Reshaping a minibinder for a DUF2867 protein

The surface this binder covers is mostly helical, a stretch of leucines, valines and small residues accompanied by arginines and a loop bearing a histidine and a phenylalanine. It belongs to a DUF2867 domain-containing protein from Propionibacteriales.

Target sequence: MDASHTDGLPLVDEHARTINAARDAVWRGLYDHATGGLLLGPRNPLATVLGTTPRGGFEIVDSVDGESLTLAGRHHFSRYRLIFTLADAAAGGTVLTALTYAVFPGLHGRVYRALVIGSGAHVVATRGILRTIDQRCTALSR

Starting minibinder, 77 residues in four helices: EESEEEKKYFKKFLKYFKKFIKYGFVKNGSFAEYLNGDDDGDSFTRALNIAESLLDSFDSGEELSEEAADALEAQLI

This is the structural model for those sequences.
């Protein structure tokens, strides 16, 4: 992933899920989620606690239809990009990959990272996003 | 260089983090299905105990130091 998509941020991790749906269905599911359910609601206390900018936690900063979606944001303890990529799966379906790039400035950022990454909470959140998109796509395909 | 405002935000995060971990992993176990059985719950418990210790430290007027951050990183990652 080149620096224009990552904002020069270091890679945190990468997770993938194979979704039993066509690429265009997965793209629509991803895009709809990224502009809706993925975002923190205006009254969600997590947005206030973290001080997310944008308040929903993410904004789209690049989009290549059916190929990639780049989200960016920041809060008191981190500045980050979440990048989704789509690829055709060999046995059919679509591989949706989520890549997290971030820095965690200062002592509070270091401890924030240690708690969120070291506990497994970040993995839960990222795989939860992929599962939610899968559920949206496969429910629509039925 | 920790200001009262920075400490206030971090303290609020620690309280939220405790609640998030307790609900998602310790009490109902839903987080376990996302971790592929690789986690034995020890990481969440350790993180929870550290968050509680940090809150106690801030309540007694202590500030976060480089040495404390080093120690916490070594325990968690």
């Amino acid at each position: 992933m080149d620096a224009s998509h990552t904002d020069g941020l270091p890679l945190v991790d990468e997770h993938a899920r194979t979704i039993n749906a066509a690429r265009d269905a997965v793209w629509r599911g991803l895009y709809d989620h990224a502009t809706g359910g993925l975002l923190l609601g205006p009254r969600n206390p997590l947005a206030t606690v973290l001080g997310t900018t944008p308040r929903g936690g993410f904004e789209i900063v690049d989009s290549v239809d059916g190929e990639s979606l780049t989200l960016a944001g920041r809060h008191h303890f981190s500045r980050y990009r979440l990048i989704f990529t789509l690829a055709d799966a060999a046995a059919g379906g679509t591989v949706l990959t989520a890549l997290t790039y971030a820095v965690f400035p200062g002592l509070h950022g270091r401890v924030y990272r240690a708690l969120v990454i070291g506990s497994g909470a970040h993995v839960v959140a990222t795989r939860g996003i992929l599962r939610t998109i899968d559920q949206r796509c496969t429910a629509l395909s039925r | 260089e920790e200001s009262e405002e920075e400490k206030k935000y971090f303290k609020k995060f620690l309280k939220y983090f405790k609640k998030f971990i307790k609900y998602g992993f310790v009490k109902n176990g839903s987080f376990a299905e996302y971790l592929n059985g690789d986690d034995d719950g020890d990481s969440f418990t350790r993180a929870l105990n550290i968050a509680e210790s940090l809150l106690d430290s801030f309540d007694s007027g202590e500030e976060l130091s480089e040495e404390a951050a080093d120690a916490l990183e070594a325990q968690l990652i």

Every structure and outcome here is computed by a prediction model rather than measured. Each step applies swaps to the incumbent, the best design so far. Swapped residues always belong to the binder, and the residues they touch belong to the target.

1. Problem: Binder Lys12 grazes target Val49, and Asp70 forms a salt bridge with Arg110. Lys12Glu + Asp70Glu would impair recognition. True? Solution: Not true; predicted recognition stays steady, and the incumbent remains. Glu12 rests against Val49 while Glu70 loses the bridge, suggesting that this charge pair is dispensable.

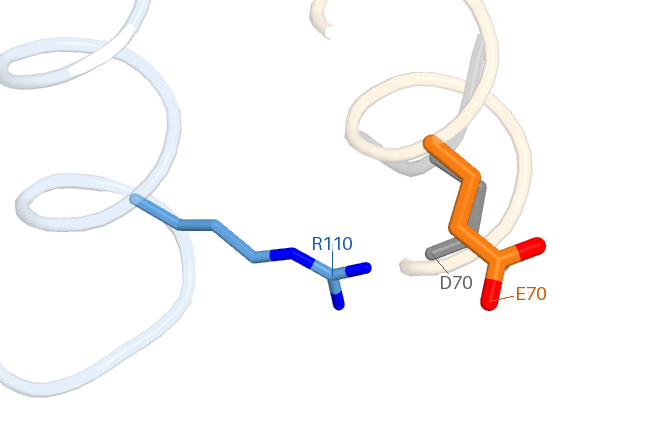
Asp70Glu beside target Arg110, with the old side chain gray, the new one orange and the target blue. In every panel, a dashed line is a polar contact in that particular model; the text counts only contacts that most of the models share.

2. Problem: Binder Glu2 hydrogen-bonds to target His108, and Leu14 brushes Leu115. With Glu2Gln + Leu14Phe, would binding suffer? Solution: Yes, predicted binding suffers badly. Gln2 touches His108 without the hydrogen bond, and Phe14 finds no lasting partner. Binder Tyr16, Phe44 and Ile50 each lose a contact as others form, so the bulky ring may disturb the binder's own packing.

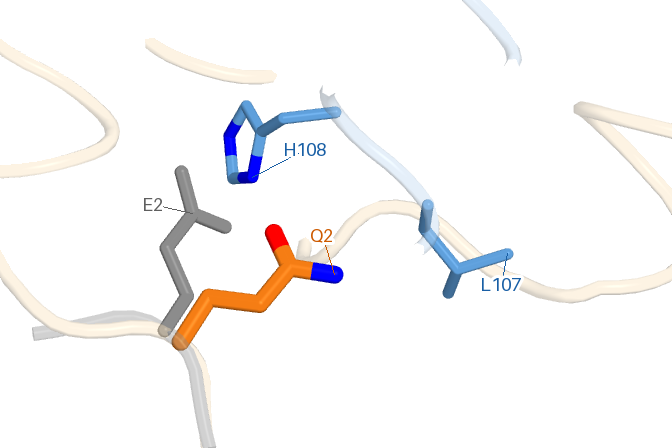
Glu2Gln beside target Leu107 and His108.

3. Problem: Binder Glu6 skims target His108, while Leu64 nestles against Leu107, His108 and Val111. Is Glu6Asp + Leu64Trp a gain, a loss or neutral for binding? Solution: A predicted loss. Asp6 changes little, but Trp64 and binder Glu66 both lose Leu107. Tryptophan may be too large for this corner.

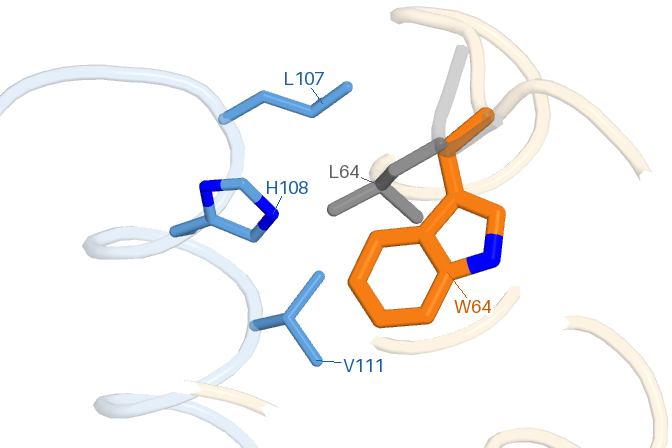
Leu64Trp beside target Leu107, His108 and Val111.

4. Problem: Binder Tyr9 leans on target His76, and Ser43 on Ser119. Does Tyr9Ser + Ser43Asp undermine what the incumbent does well? Solution: No, it keeps pace in the model, though it is not adopted. Both new residues keep those partners, so the ring at position 9 appears optional.

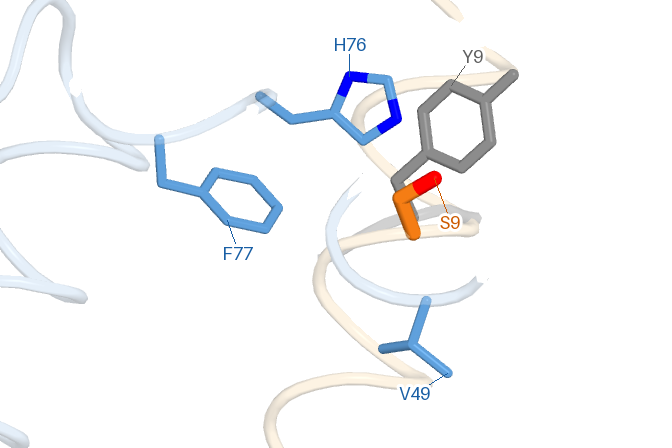
Tyr9Ser beside target Val49, His76 and Phe77.

5. Problem: Binder Leu14 just reaches target Leu115, and Phe31 covers Val124. Leu14Met + Phe31Tyr would impair recognition. True? Solution: True, predicted recognition is impaired. Met14 settles onto Leu115 and Tyr31 keeps Val124, so the contacts do not explain the decline.

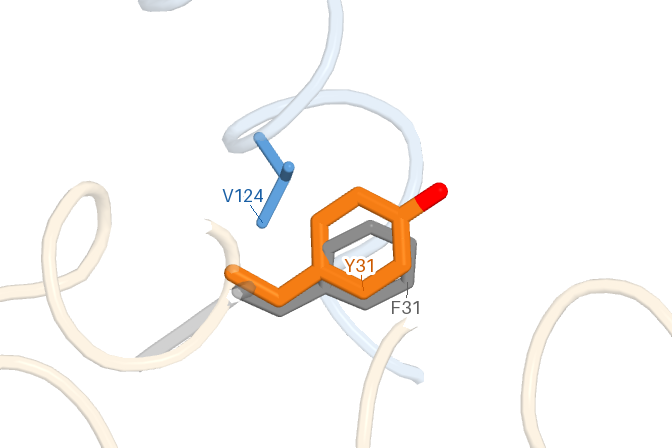
Phe31Tyr beside target Val124.

6. Problem: Binder Tyr9 meets target His76, and Asp70 pairs with Arg110. Would binding suffer with Tyr9Met + Asp70Tyr? Solution: Yes, it is expected to suffer. Met9 keeps His76, while Tyr70 only grazes Arg110. Earlier steps tolerate losing either the ring or the bridge, leaving the cause unclear.

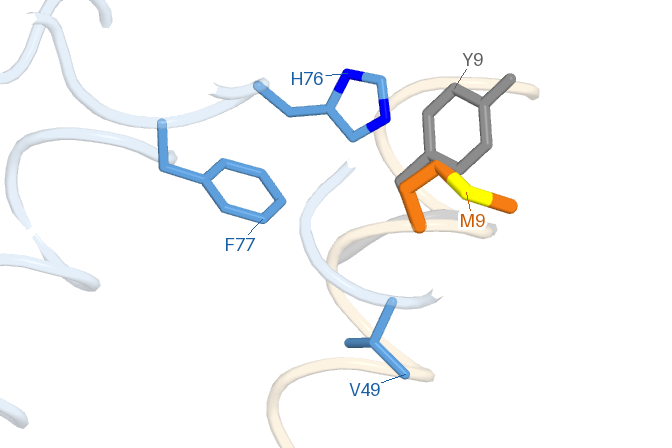
Tyr9Met beside target Val49, His76 and Phe77.

7. Problem: Binder Glu6 hardly reaches target His108, while Tyr34 lies along Val124, Arg127, Gly128 and Arg131. Is Glu6Met + Tyr34Leu a gain, a loss or neutral? Solution: A predicted gain, and both swaps enter the incumbent. Met6 fits against target His76, Phe77 and His108. Leu34 keeps the tyrosine's partners, including a backbone hydrogen bond to Arg127, and binder Leu35 adds another to that arginine. Flexible, nonpolar methionine plausibly suits the cluster of rings better than glutamate, though neither swap is tested alone.

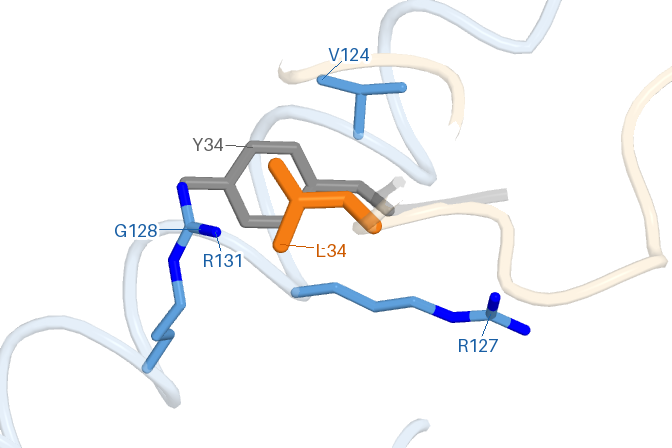
Tyr34Leu beside target Val124, Arg127, Gly128 and Arg131.

8. Problem: Binder Phe13 sits among target Phe77, Tyr112 and Val116, and Leu64 meets Leu107, His108 and Val111. Does Phe13Leu + Leu64Phe undermine the new incumbent? Solution: Yes, the model says it does. Leu13 trades Val116 for Leu50, Phe64 loses Leu107, and binder Met6 slips off target Phe77. Both swaps remain hydrophobic, which points to shape as the difficulty.

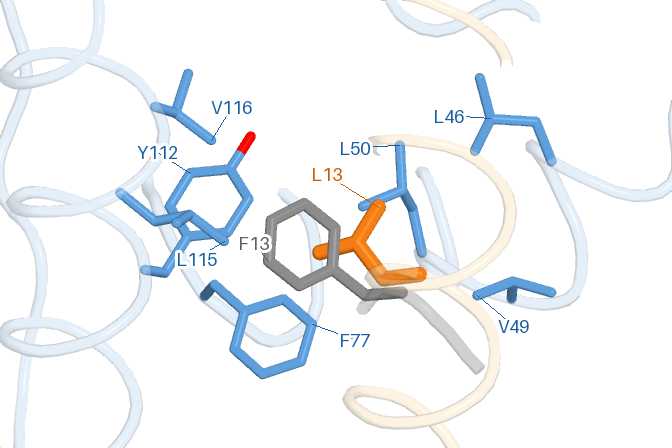
Phe13Leu amid target Leu50, Phe77, Tyr112 and Val116.

9. Problem: Binder Leu34 spans target Val124, Arg127, Gly128 and Arg131, and Leu64 holds the Leu107 corner. Leu34Val + Leu64Phe would impair recognition. True? Solution: True, modelled recognition is impaired. Phe64 keeps the leucine's partners this time, but Val34 loses Gly128, Arg131 and the backbone hydrogen bond. Valine is shorter and less comfortable in helices, which may contribute.

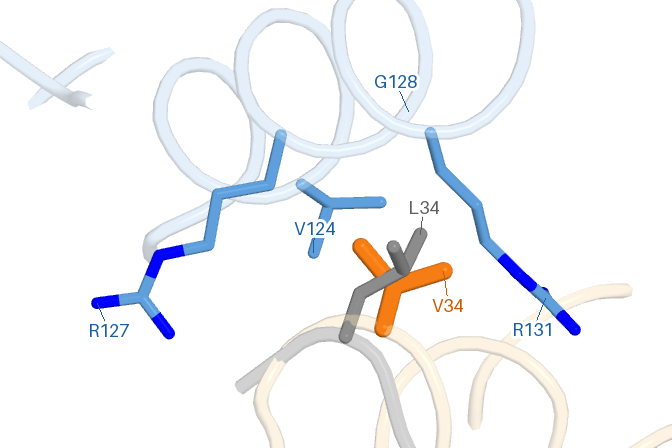
Leu34Val beside target Val124, Arg127, Gly128 and Arg131.

10. Problem: Binder Phe10 touches target Phe77, His108, Val111 and Tyr112, while Tyr16 covers Pro45, Leu46 and Val49. With Phe10Met + Tyr16Ala, would binding suffer? Solution: No, it is predicted to hold steady, and the incumbent stays. Met10 keeps all but Tyr112, and Ala16 falls out of reach. Methionine seems a fair substitute, and the patch under Tyr16 looks peripheral.

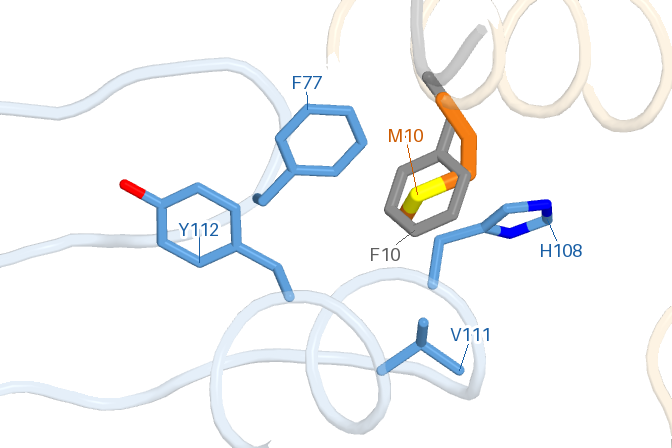
Phe10Met beside target Phe77, His108, Val111 and Tyr112.

11. Problem: Binder Phe13 contacts target Phe77, Tyr112 and Val116, and Phe31 contacts Val124. Is Phe13Arg + Phe31Asp a gain, a loss or neutral? Solution: A large predicted loss. The binder shifts on the target, with Arg13 touching Val49 and hydrogen-bonding to the Thr48 backbone, while Asp31 has no stable partner. Burying charges against these nonpolar patches is probably too costly.

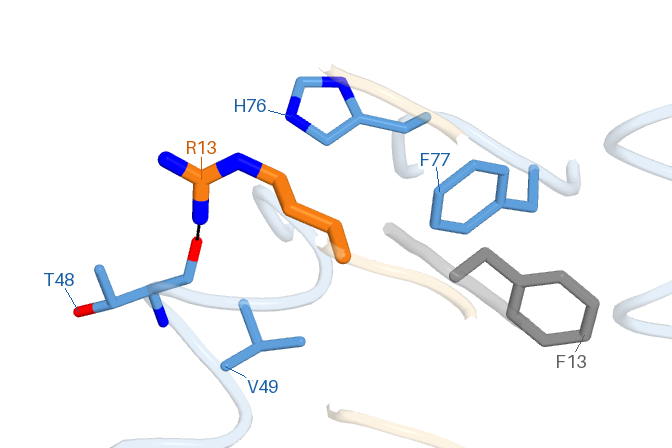
Phe13Arg near target Thr48, Val49, His76 and Phe77, with the old binder overlaid on the new pose.

12. Problem: The same binder rings face target Phe77, Tyr112, Val116 and Val124. Does Phe13Leu + Phe31Leu undermine the incumbent? Solution: Yes, severely, in the prediction. Leu31 keeps Val124, but Leu13 and binder Phe17 both lose Val116. Being nonpolar is apparently not enough, and at least one position seems to need the ring's size or shape.

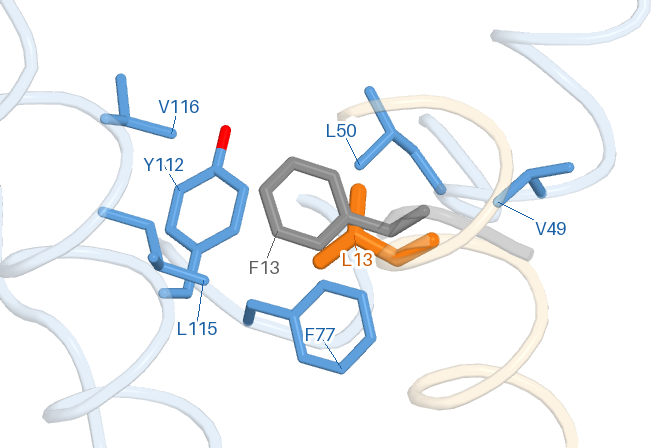
Phe13Leu amid target Phe77, Tyr112, Leu115 and Val116.

13. Problem: Binder Lys7 brushes target His108, and the terminal Ile77 rests on Ala114. Lys7Leu + Ile77Asp would impair recognition. True? Solution: Not true; computed recognition stays steady, and neither swap is kept. Neither new residue holds a contact, suggesting that the old ones contribute little.

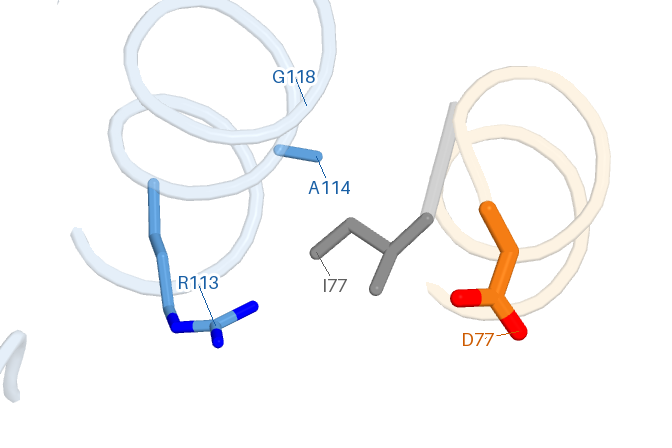
Ile77Asp beside target Arg113, Ala114 and Gly118.

14. Problem: Binder Phe44 lies across target Ser119, Gly120 and Ala121, and Ile50 meets Leu115. Would binding suffer with Phe44Ile + Ile50Asn? Solution: Yes, predicted binding drops sharply. Ile44 merely skims Ser119, Asn50 disengages, and salt bridges to target Arg127 and Arg131 disappear. A flat ring likely covers these small residues better than a branched chain, and polar asparagine is a poor match for leucine.

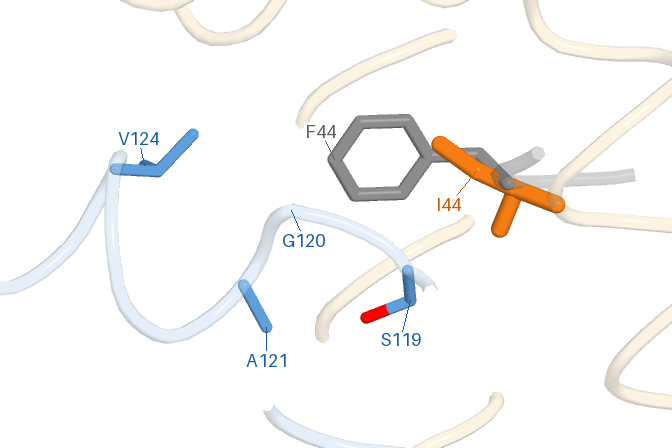
Phe44Ile beside target Ser119, Gly120, Ala121 and Val124.

15. Problem: Binder Ser43 touches target Ser119, and Ile77 touches Ala114. Is Ser43Arg + Ile77Phe a gain, a loss or neutral? Solution: A predicted gain, and both swaps carry forward. Arg43 keeps Ser119 and hydrogen-bonds to the Gly118 backbone. The binder's new Phe77 spreads over target Arg113, Ala114, Ile117 and Gly118. Arginine's reach and the ring's breadth may both help, but their shares cannot be separated.

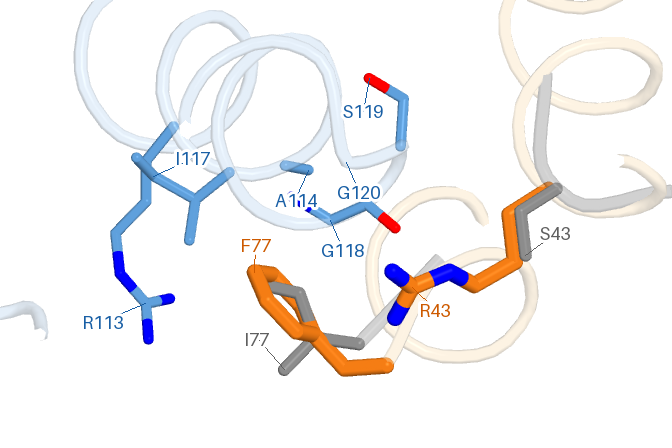
Ser43Arg + Ile77Phe beside target Arg113, Ala114, Ile117, Gly118 and Ser119.

16. Problem: Binder Phe44 covers target Ser119 through Ala121, and Leu76 meets Ala114, Leu115 and Gly118. Does Phe44Ile + Leu76Glu undermine the incumbent? Solution: Yes, it weakens modelled binding. Ile44 again scarcely reaches Ser119, and Glu76 loses the leucine's partners. Beyond the missing ring, a carboxylate probably finds nothing to pair with on this uncharged patch.

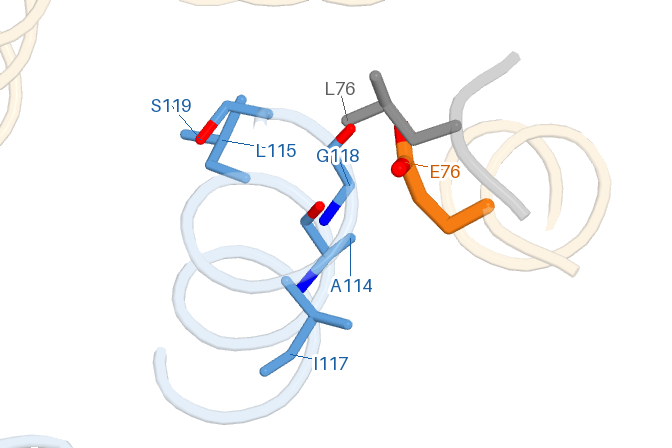
Leu76Glu beside target Ala114, Leu115 and Gly118.

17. Problem: Binder Phe13 meets target Phe77, Tyr112 and Val116, and Phe20 rests on Ala121. Phe13Tyr + Phe20Val would impair recognition. True? Solution: True, predicted recognition is impaired. Tyr13 exchanges target Phe77 for Leu46 and Leu50, while Val20 loses contact. The hydroxyl may redirect the ring, and valine may simply be too short.

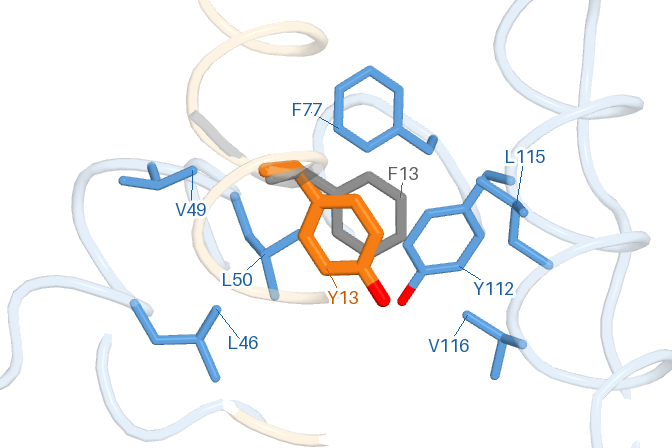
Phe13Tyr amid target Leu46, Leu50, Tyr112 and Val116.

The best design overall comes from step 15 and carries Glu6Met + Tyr34Leu + Ser43Arg + Ile77Phe. It ranks above the start, with a confidently predicted interface.

Final sequence: EESEEMKKYFKKFLKYFKKFIKYGFVKNGSFAELLNGDDDGDRFTRALNIAESLLDSFDSGEELSEEAADALEAQLF

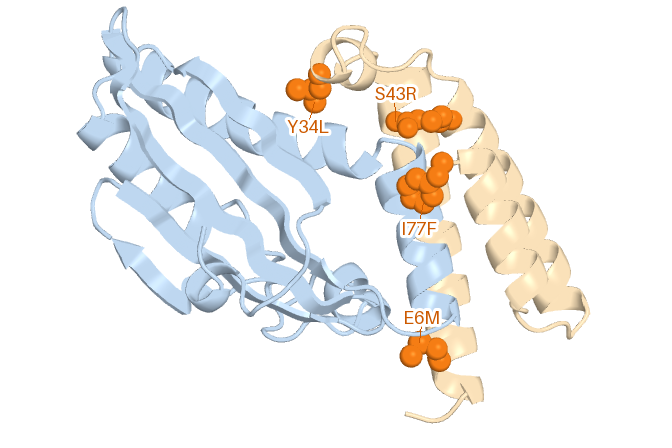
The final complex, with the target pale blue, the binder pale orange and side chains changed from the start as orange spheres.

What does this target want? The predictions favor a well-fitted hydrophobic face, although paired swaps make each position's role an inference. Binder phenylalanines appear central: Phe13 against target Phe77, Tyr112 and Val116, Phe31 on Val124, and Phe44 across Ser119 to Ala121. Around them, the favored binder has leucines at 34, 64 and 76, isoleucine at 50, methionine at 6 and a broad ring at 77. Its Arg43 reaches the target backbone, and its acidic residues pair with target arginines.

Binder positions 7, 9, 10, 12 and 16 each tolerate at least one swap. The predictions disfavor charged or polar groups in the hydrophobic center, smaller side chains in place of the central rings, valine at 34, and bulky aromatics at 14 or 64.